# Learning an ATPase's surface, one nanobody edit at a time

The target is an AAA family ATPase, or possibly one domain of it. Enzymes of this family use ATP to drive mechanical work.

Target sequence: MTTLHLMVGLPGAGKTTLARQLAAEQRALRLTPDEWMIPLFGAPDVNGRRDVLEGRMLALALEAVRLGIDVVLDFGCWSRDERSAVRSLTEAAGAVFRLVYLPVEPAAQRARIDRRREPALRIGDAELAQARALFEEPDRAETDGRAVDNPPAGSASWEEWAAARWPGLTQN

The binder is a nanobody, a single antibody domain that usually grips its target with three loops: CDR1, CDR2 and CDR3.

Starting nanobody: QVQLVESGGGLVQAGGSLRLSCAASGFIDSIDIMAWYRQAPGKEREWVAAIKVSSGIIKYADSVKGRFTISRDNAKNTVYLQMNSLKPEDTAVYYCYVQTSESYWGQGTQVTVSA

Predicted structure:
Amino acid sequence: MTTLHLMVGLPGAGKTTLARQLAAEQRALRLTPDEWMIPLFGAPDVNGRRDVLEGRMLALALEAVRLGIDVVLDFGCWSRDERSAVRSLTEAAGAVFRLVYLPVEPAAQRARIDRRREPALRIGDAELAQARALFEEPDRAETDGRAVDNPPAGSASWEEWAAARWPGLTQN
Amino acid sequence: QVQLVESGGGLVQAGGSLRLSCAASGFIDSIDIMAWYRQAPGKEREWVAAIKVSSGIIKYADSVKGRFTISRDNAKNTVYLQMNSLKPEDTAVYYCYVQTSESYWGQGTQVTVSA
């Protein structure tokens, strides 16, 4: 059965490396916004265009799974609602949704990030604490595929919620 | 480039309230995170409150939960920190922080809470 893999993890978790390995092993289409944003626009996010591009890439992912092509989607998706929306859309497309969560210990995360850049390390620690606070860690219900969440109040469906979160998803 | 200007700091007695504002000016690409940090004398800078704009998630450091409220206006160019039930331990320079493709810091505004 065709599978969409959603990669989830904080900076420094090794998400991109695992995404590449998984895509090679499964012969899957790997979709990473940074690889598209930077060649197209010169930066990882420009004027909200990343949200639009992610919507177009999600639409492409859903078409790929309908055609029988496995997908590895590397969007970040720090919130449970974002992950629930992608699960719902994937299952509606007739594919298996798999959440691939990479936890990372704070000390290991800091060490990996610091090895690439060294300026102003004290600010880096507080920014990492901020990121961990903002990240909604997947619980066991989510990682086991047992989470059945309704969309937040104000959305009738995950399709409606996703179209608002990713403006490029529906093209209209 | 983006400039962040904090205001609203000052001297207040313990138990009092202050409201900090941070006005962003200049050209700003998509804002990802808006936050407040603080640094007390002799201590390292610490995160206080943050909004992840895309998801709407708001989080607070444990030391300020229930007393501080972060918010932003609908235009997304101003972030606020409502500080209630202030304690002497809240004395610090408070910094506005905005993340887009780059990180931006304000110059800081002093908050002093007297016993």

Residues are numbered sequentially along each chain, not by an antibody scheme.

The site mixes helices and loops. Its greasy part includes the target's Trp78 and Leu134, with the small Ala131 and Ala133 nearby. Around this lie acids such as Asp45, Glu82, Glu127 and Glu136, and bases such as Arg50 and Arg165. In the starting model, the binder's Ile33, Ala50, Lys52 and Lys59 all rest against Leu134, Ile57 reaches Ser79 and Glu136, and Tyr37 and Trp47 cover Gln130.

Structures and outcomes alike are computed: a structure prediction model judges how each edit affects the interface, and nothing here is measured. Each trial edits the best design so far, called the parent.

## Trial 1: Ser30 to Leu

What happens when Ser30, a small polar residue in CDR1, becomes the larger, greasy Leu? The edit is predicted to be damaging, and the parent stays. Ser30's side chain hydrogen-bonds to the backbone of the target's Gly48. With Leu30 the model finds no reliable placement, so no new contacts can be read. A likely reason is that leucine's side chain cannot form hydrogen bonds.

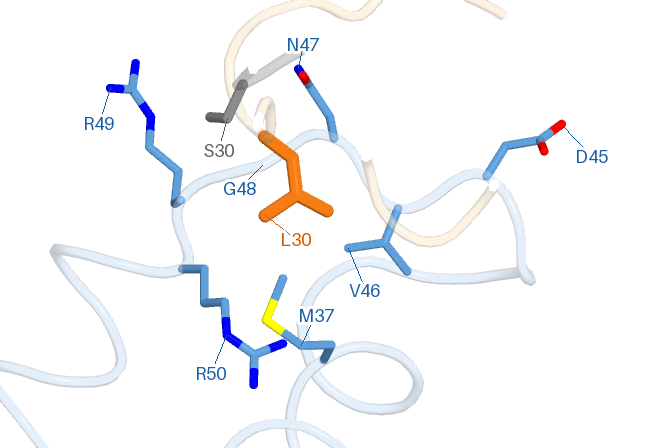
Close-up of Ser30 to Leu, with the old side chain in gray, the new one in orange and target residues including Asp45, Asn47 and Gly48 in blue. The close-ups each come from a single predicted structure, whose polar contacts are dashed; some don't hold up in repeat predictions, and the text doesn't count them.

## Trial 2: Phe27 to Asn and Lys59 to Trp

Can CDR1 take a polar Asn at position 27 while CDR2 takes a broad aromatic Trp at position 59? The modelled interface deteriorates sharply, so neither edit is kept. Phe27 only grazes the target's Asn47, whereas Lys59 lies against Ala133 and Leu134. The edited pair gives no dependable pose. Trp59 swaps a flexible, charged chain for a bulky ring, which may be the larger disturbance, but the two edits were never separated.

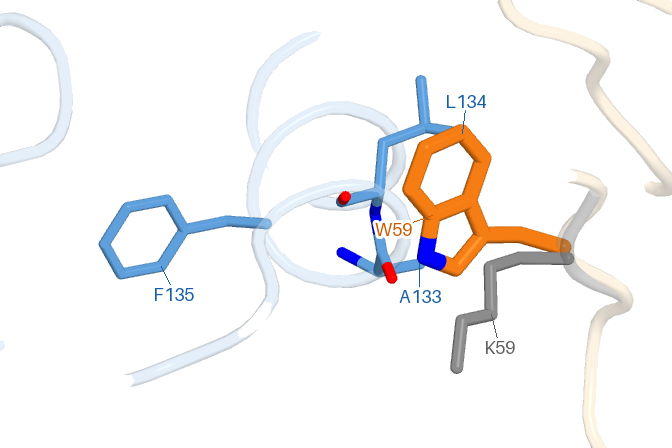
Close-up of Lys59 to Trp, laid onto the parent's pose, with the target's Ala133, Leu134 and Phe135.

## Trial 3: Ala50 to Lys

How does Ala50, a tiny residue at the start of CDR2, fare as a long, charged Lys? This is predicted to be very harmful, and the parent is unchanged. Ala50 sits snugly on the target's Gln130 and Leu134, and the model cannot place the lysine version with confidence. Presumably the longer, charged side chain does not fit where a small, greasy one did.

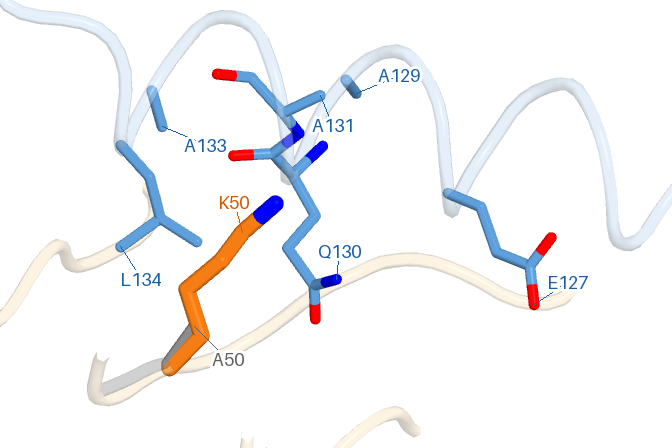
Close-up of Ala50 to Lys, laid onto the parent's pose, with target residues including Gln130, Ala133 and Leu134.

## Trial 4: Ile33 to Leu

Does it matter whether position 33 in CDR1 holds Ile or its isomer Leu? By the model's reckoning, very much: the edit is predicted to be severely damaging and is dropped. Ile33 rests on the target's Leu134, and the leucine version yields no trustworthy pose. Since size and greasiness are the same, the difference may lie in where the side chain branches, though the contacts do not show this.

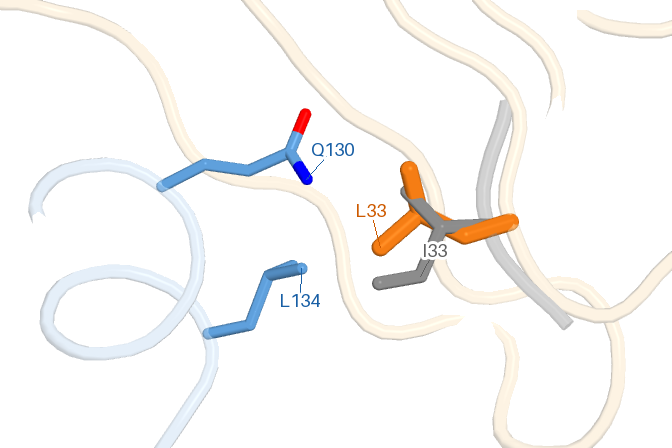
Close-up of Ile33 to Leu, laid onto the parent's pose, with the target's Gln130 and Leu134.

## Trial 5: Ala35 to Thr and Ser55 to Leu

Would a slightly larger, polar Thr at position 35 in CDR1 work alongside a greasy Leu at position 55 in CDR2? Together they are predicted to be strongly harmful, and the parent remains. Both original residues touch the target only lightly, Ala35 at Gln130 and Ser55 at Ser79. The edited design has no settled pose. Both new side chains are larger, so crowding is a plausible cause, but the pair cannot be untangled.

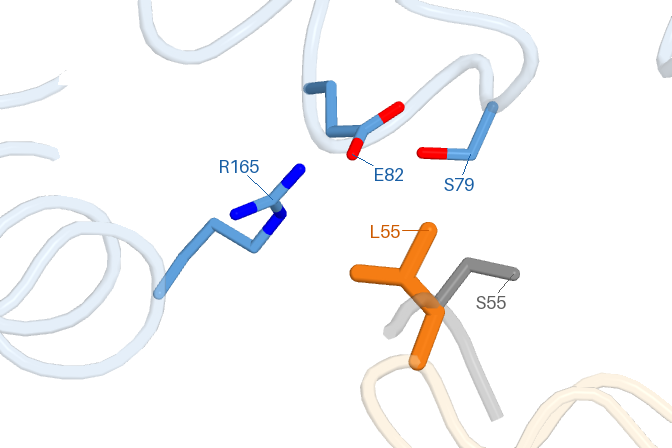
Close-up of Ser55 to Leu, laid onto the parent's pose, with the target's Ser79, Glu82 and Arg165.

## Trial 6: Ser55 to Asp

What if Ser55 in CDR2 becomes a negatively charged Asp instead, with nothing else altered? The modelled interface again deteriorates by a wide margin, and the parent stands. Ser55 makes only a light contact with the target's Ser79, and the contacts of Asp55 cannot be read with any certainty. The target's Glu82 is close to this loop, so repulsion between like charges may contribute.

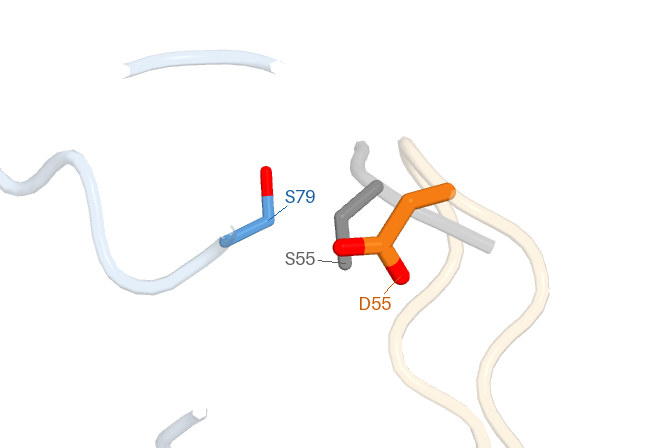
Close-up of Ser55 to Asp, with the target's Ser79.

## Trial 7: Ser54 to Gly

Next door in CDR2, what does removing the side chain of Ser54 do? The edit to Gly is predicted to be helpful, and this design becomes the new parent. Ser54 brushes the target's Glu82 and Arg165, while Gly54 keeps only a light touch on Arg165. So the gain arrives without any new contact at this position. Glycine's small size and flexibility may ease the loop's fit, but the contacts do not explain the result.

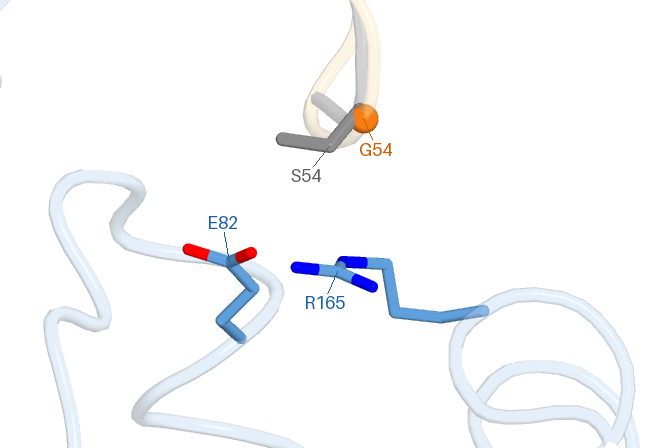
Close-up of Ser54 to Gly, with the target's Glu82 and Arg165.

## Trial 8: Lys52 to Tyr

Could an aromatic Tyr replace Lys52 in the middle of CDR2? It is predicted to be highly damaging, so Lys52 stays. The lysine lies along the target's Trp78 and Leu134, while the tyrosine version has no firm pose. An aromatic residue might seem a natural partner for Trp78, but the rigid ring is bulkier than lysine's slim chain and may not fit the same space.

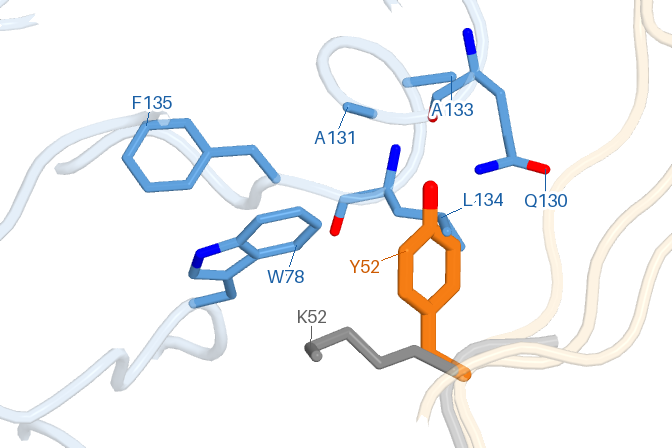
Close-up of Lys52 to Tyr, laid onto the parent's pose, with target residues including Trp78, Ala133 and Leu134.

## Trial 9: Ser30 to Asn and Ala35 to Lys

Can CDR1 accept a larger polar Asn at position 30 together with a long, charged Lys at position 35? The combination is predicted to be profoundly harmful and is not carried forward. In the parent, Ser30 hydrogen-bonds to the target's Asp45 and to the backbone of Gly48, and Ala35 lightly touches Gln130. Neither new residue can be placed reliably. Asn can still hydrogen-bond, so Lys35's added bulk and charge are the likelier problem, though this remains a guess.

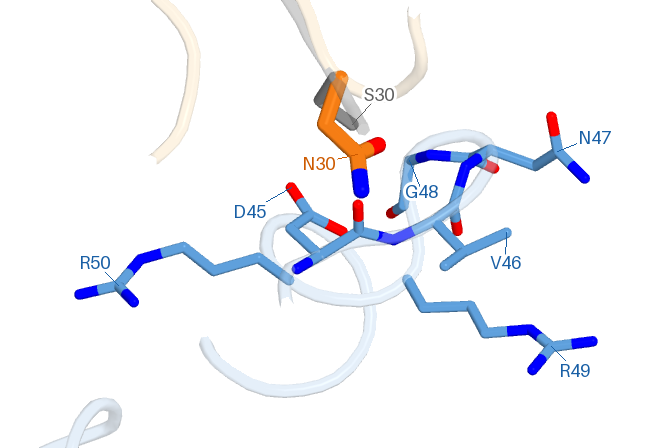
Close-up of Ser30 to Asn, laid onto the parent's pose, with target residues including Asp45, Asn47 and Gly48.

## Trial 10: Glu102 to Leu

In CDR3, what follows from trading the charged Glu102 for a greasy Leu? The modelled interface improves, and the edited design is the new parent. Glu102 has no lasting contact with the target, whereas Leu102 lightly touches Leu121, a match of greasy with greasy that may help. Elsewhere, Ser55 gains a hydrogen bond to Glu82, while Ser30 loses its bonds to Asp45 and Gly48, and Ile28 loses a backbone one to Asn47.

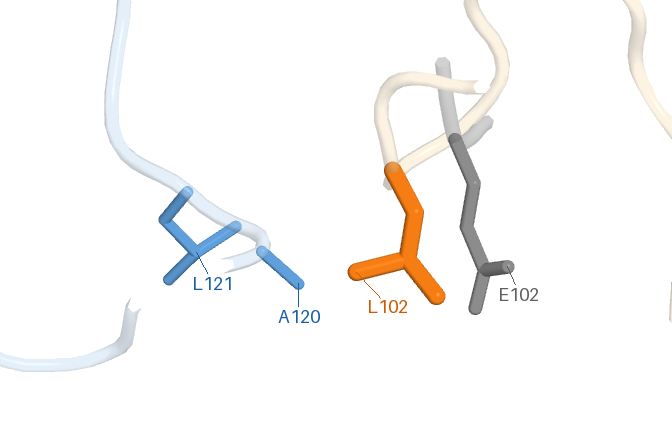
Close-up of Glu102 to Leu, with the target's Ala120 and Leu121.

## Trial 11: Ser55 to Gly and Lys59 to Phe

How does CDR2 respond when Ser55 loses its side chain and Lys59 becomes an aromatic Phe? The pair is predicted to be extremely damaging, and the parent is retained. Ser55 hydrogen-bonds to the target's Glu82, and Lys59 lies on Leu134. No clear pose replaces them. Gly55 has no side chain to make that hydrogen bond, which may be part of the loss, but Phe59 changes at the same time.

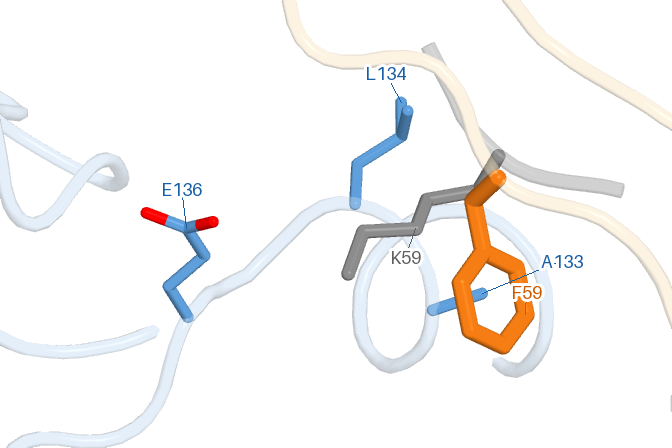
Close-up of Lys59 to Phe, with the target's Ala133, Leu134 and Glu136.

## Trial 12: Ser30 to Leu, on the current parent

Does Ser30 to Leu in CDR1 behave differently now that the parent has Gly54 and Leu102? No: it is again predicted to be harmful, and Ser30 stays. In this parent Ser30 rests against the target's Asp45, and Leu30 keeps no lasting contact. Lys59 picks up Ala133, which evidently does not compensate. A greasy side chain is a poor partner for a charged aspartate, a reasonable explanation here.

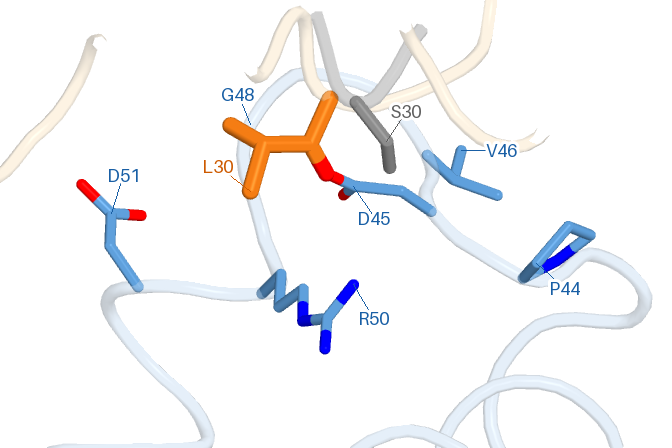
Close-up of Ser30 to Leu in the later parent, with target residues including Pro44, Asp45 and Gly48.

## Trial 13: Asp29 to Tyr and Ile57 to Leu

What if CDR1 gains a large aromatic Tyr at position 29 while Ile57 in CDR2 becomes its isomer Leu? The modelled interface deteriorates greatly, and both edits are discarded. Tyr29 does lie against the target's Asp45, where Asp29 only grazed it. Leu57, however, keeps Leu134 and meets Glu136 but gives up Trp78 and Ser79, and Ser55 loses its bond to Glu82. Lost contact with Trp78 may matter most, though the edits came together.

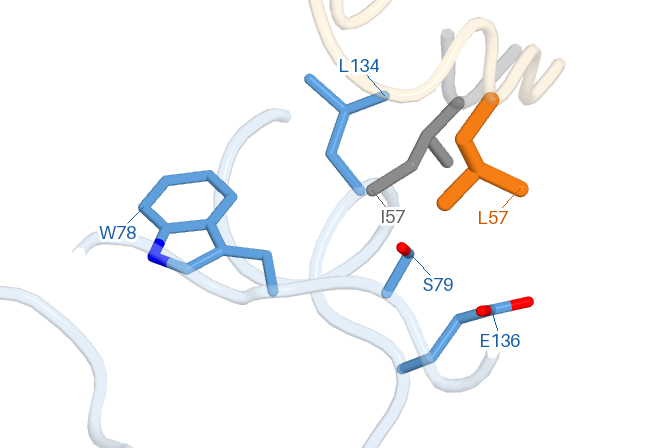
Close-up of Ile57 to Leu, with the target's Trp78, Ser79, Leu134 and Glu136.

## Trial 14: Lys52 to Arg

If Lys52 in CDR2 keeps its positive charge but becomes Arg, is the design as good? The edit is predicted to be severely harmful, and the parent holds. Lysine lies on the target's Trp78 and Leu134, while arginine's contacts cannot be modelled with confidence. Charge alone is evidently not enough. Like the tyrosine tried earlier, arginine is bulkier than lysine, so limited space would fit both results.

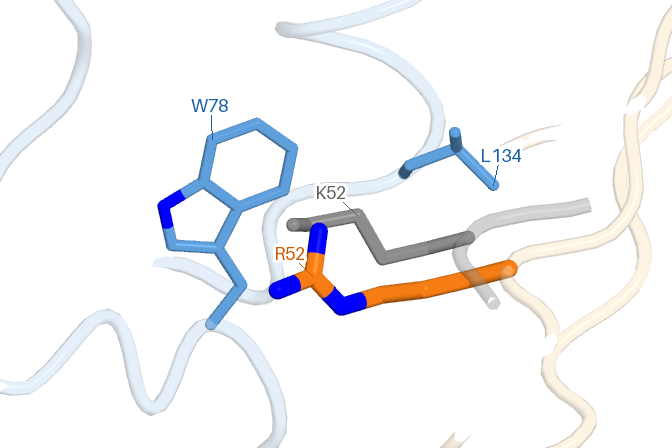
Close-up of Lys52 to Arg, with the target's Trp78 and Leu134.

## Trial 15: Ile57 to Gln

Can a polar Gln do the work of Ile57 in CDR2? It is predicted to be heavily damaging, so Ile57 remains. Gln57 gains hydrogen bonds to the target's Glu136 and to the backbone of Leu134, and still touches Ser79. But it no longer packs against Trp78 or Leu134, and Ser55 loses its bond to Glu82. The new polar contacts probably cannot repay the lost greasy ones.

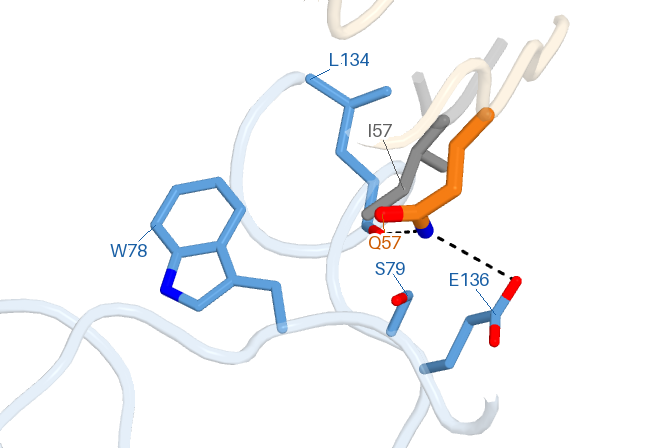
Close-up of Ile57 to Gln, with the target's Trp78, Ser79, Leu134 and Glu136.

## Trial 16: Ile28 to Asp and Ser103 to Gly

How does the design respond to a charged Asp at position 28 in CDR1 and a bare Gly at position 103 in CDR3? Together the edits are predicted to be advantageous, and they form the new parent. Neither original residue holds the target steadily. Asp28 only skims Pro44, while Gly103 forms a backbone-to-backbone hydrogen bond with Leu121. The whole pose shifts: Ile33 reaches Ala131, Ile57 reaches Glu136 and Gln99 meets Ile123, while Tyr37 leaves Gln130. Glycine's flexibility may favor the new backbone bond, but credit cannot be divided between the edits.

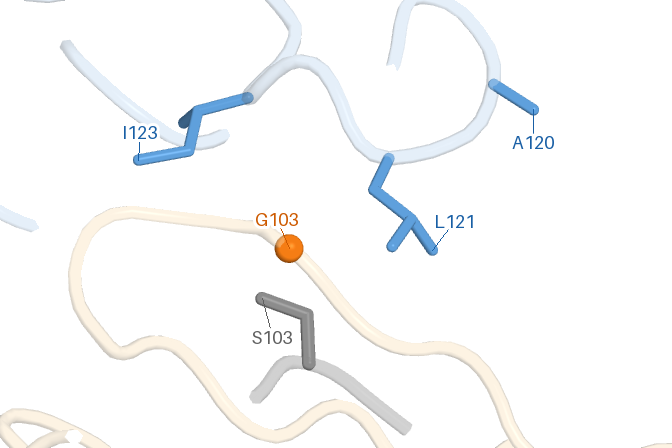
Close-up of Ser103 to Gly, with the target's Ala120, Leu121 and Ile123.

## Trial 17: Ile31 to Leu and Gly54 to Glu

What becomes of the interface if Ile31 in CDR1 turns into Leu and Gly54 in CDR2 into a charged Glu? The pair is predicted to be exceedingly harmful, and the parent is kept. Ile31 barely reaches the target's Asp45, while Gly54 hydrogen-bonds through its backbone to Arg165. The edited design has no convincing pose. Opposite charges might have drawn Glu54 to Arg165, so charge does not explain the loss; the added bulk might.

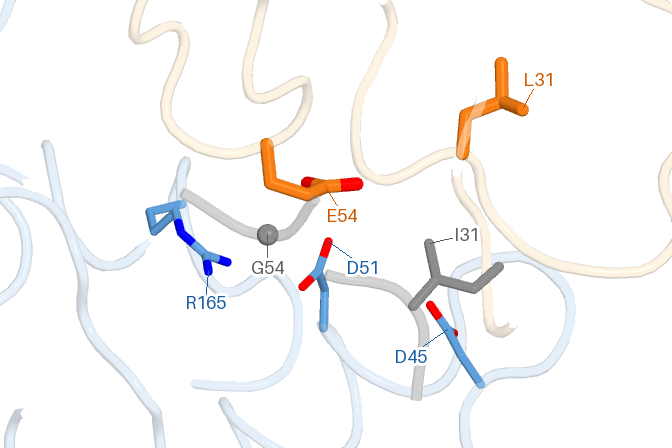
Close-up of Gly54 to Glu and Ile31 to Leu, with the target's Asp45, Asp51 and Arg165.

## Trial 18: Asp29 to Asn and Ser55 to Ile

Do a neutral Asn at position 29 in CDR1 and a greasy Ile at position 55 in CDR2 suit the design? They are predicted to be deeply damaging, and the parent is untouched. Asp29 grazes the target's Pro44, and Ser55 hydrogen-bonds to Glu82. The new version settles into no clear pose. Isoleucine cannot make that hydrogen bond, a probable part of the loss, though Asn29's share is unknown.

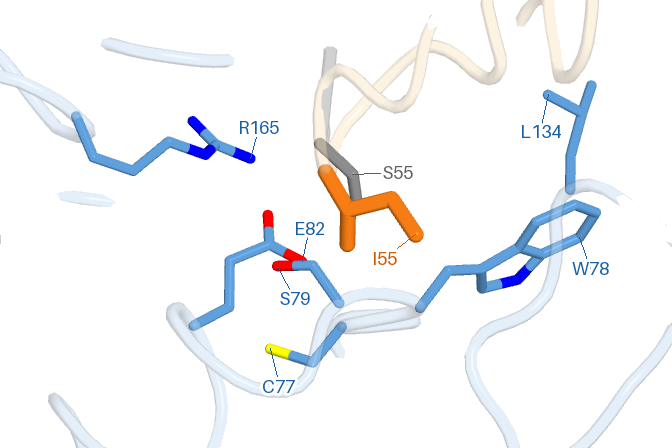
Close-up of Ser55 to Ile, laid onto the parent's pose, with target residues including Ser79, Glu82 and Arg165.

## The final design

The best design overall is the one from trial 16. It carries Asp28, Gly54, Leu102 and Gly103, and its modelled interface is far better than the starting one.

Final nanobody: QVQLVESGGGLVQAGGSLRLSCAASGFDDSIDIMAWYRQAPGKEREWVAAIKVGSGIIKYADSVKGRFTISRDNAKNTVYLQMNSLKPEDTAVYYCYVQTSLGYWGQGTQVTVSA

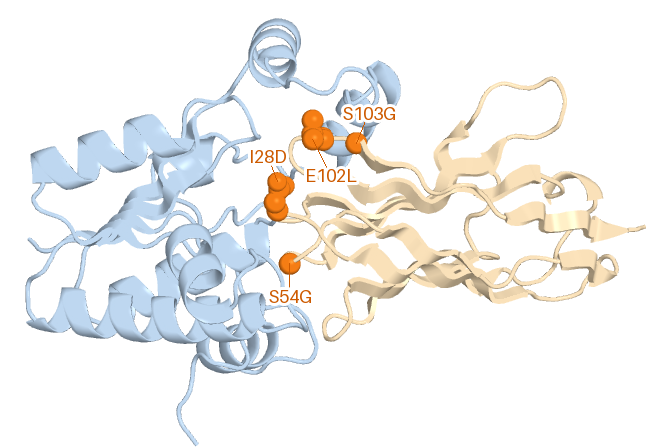
The whole final complex, with the target in pale blue, the binder in pale orange and the side chains that differ from the start as orange spheres.

## What this target wants from a binder

The predictions favor a greasy center. Binder residues Ile33 and Ile57 both pack on the target's Trp78 and Leu134, and isoleucine is the side chain to keep. Leu at 33 and Gln at 57 are each strongly disfavored alone; Leu at 57 failed only alongside another edit.

Beside them, position 52 calls for lysine, since both Tyr and Arg are predicted to be much worse. Lys59 also looks worth keeping, though its aromatic replacements were always tested in pairs. Position 50 favors a small residue over a long, charged one.

Near the target's Glu82 and Arg165, small residues do best. Ser55 can hydrogen-bond to Glu82, and Asp there is clearly disfavored; Leu, Gly and Ile failed too, but only in pairs. Gly54 is favored over Ser, and its backbone can reach Arg165. In CDR1, Ser30 is preferred to Leu near Asp45.

In CDR3, Leu102 suits the target's greasy Leu121, and Gly103 can pair with that residue's backbone, although Gly103's benefit was never separated from Asp28's. The things to avoid are extra bulk in CDR2, polar replacements in the greasy center and negative charge near Glu82.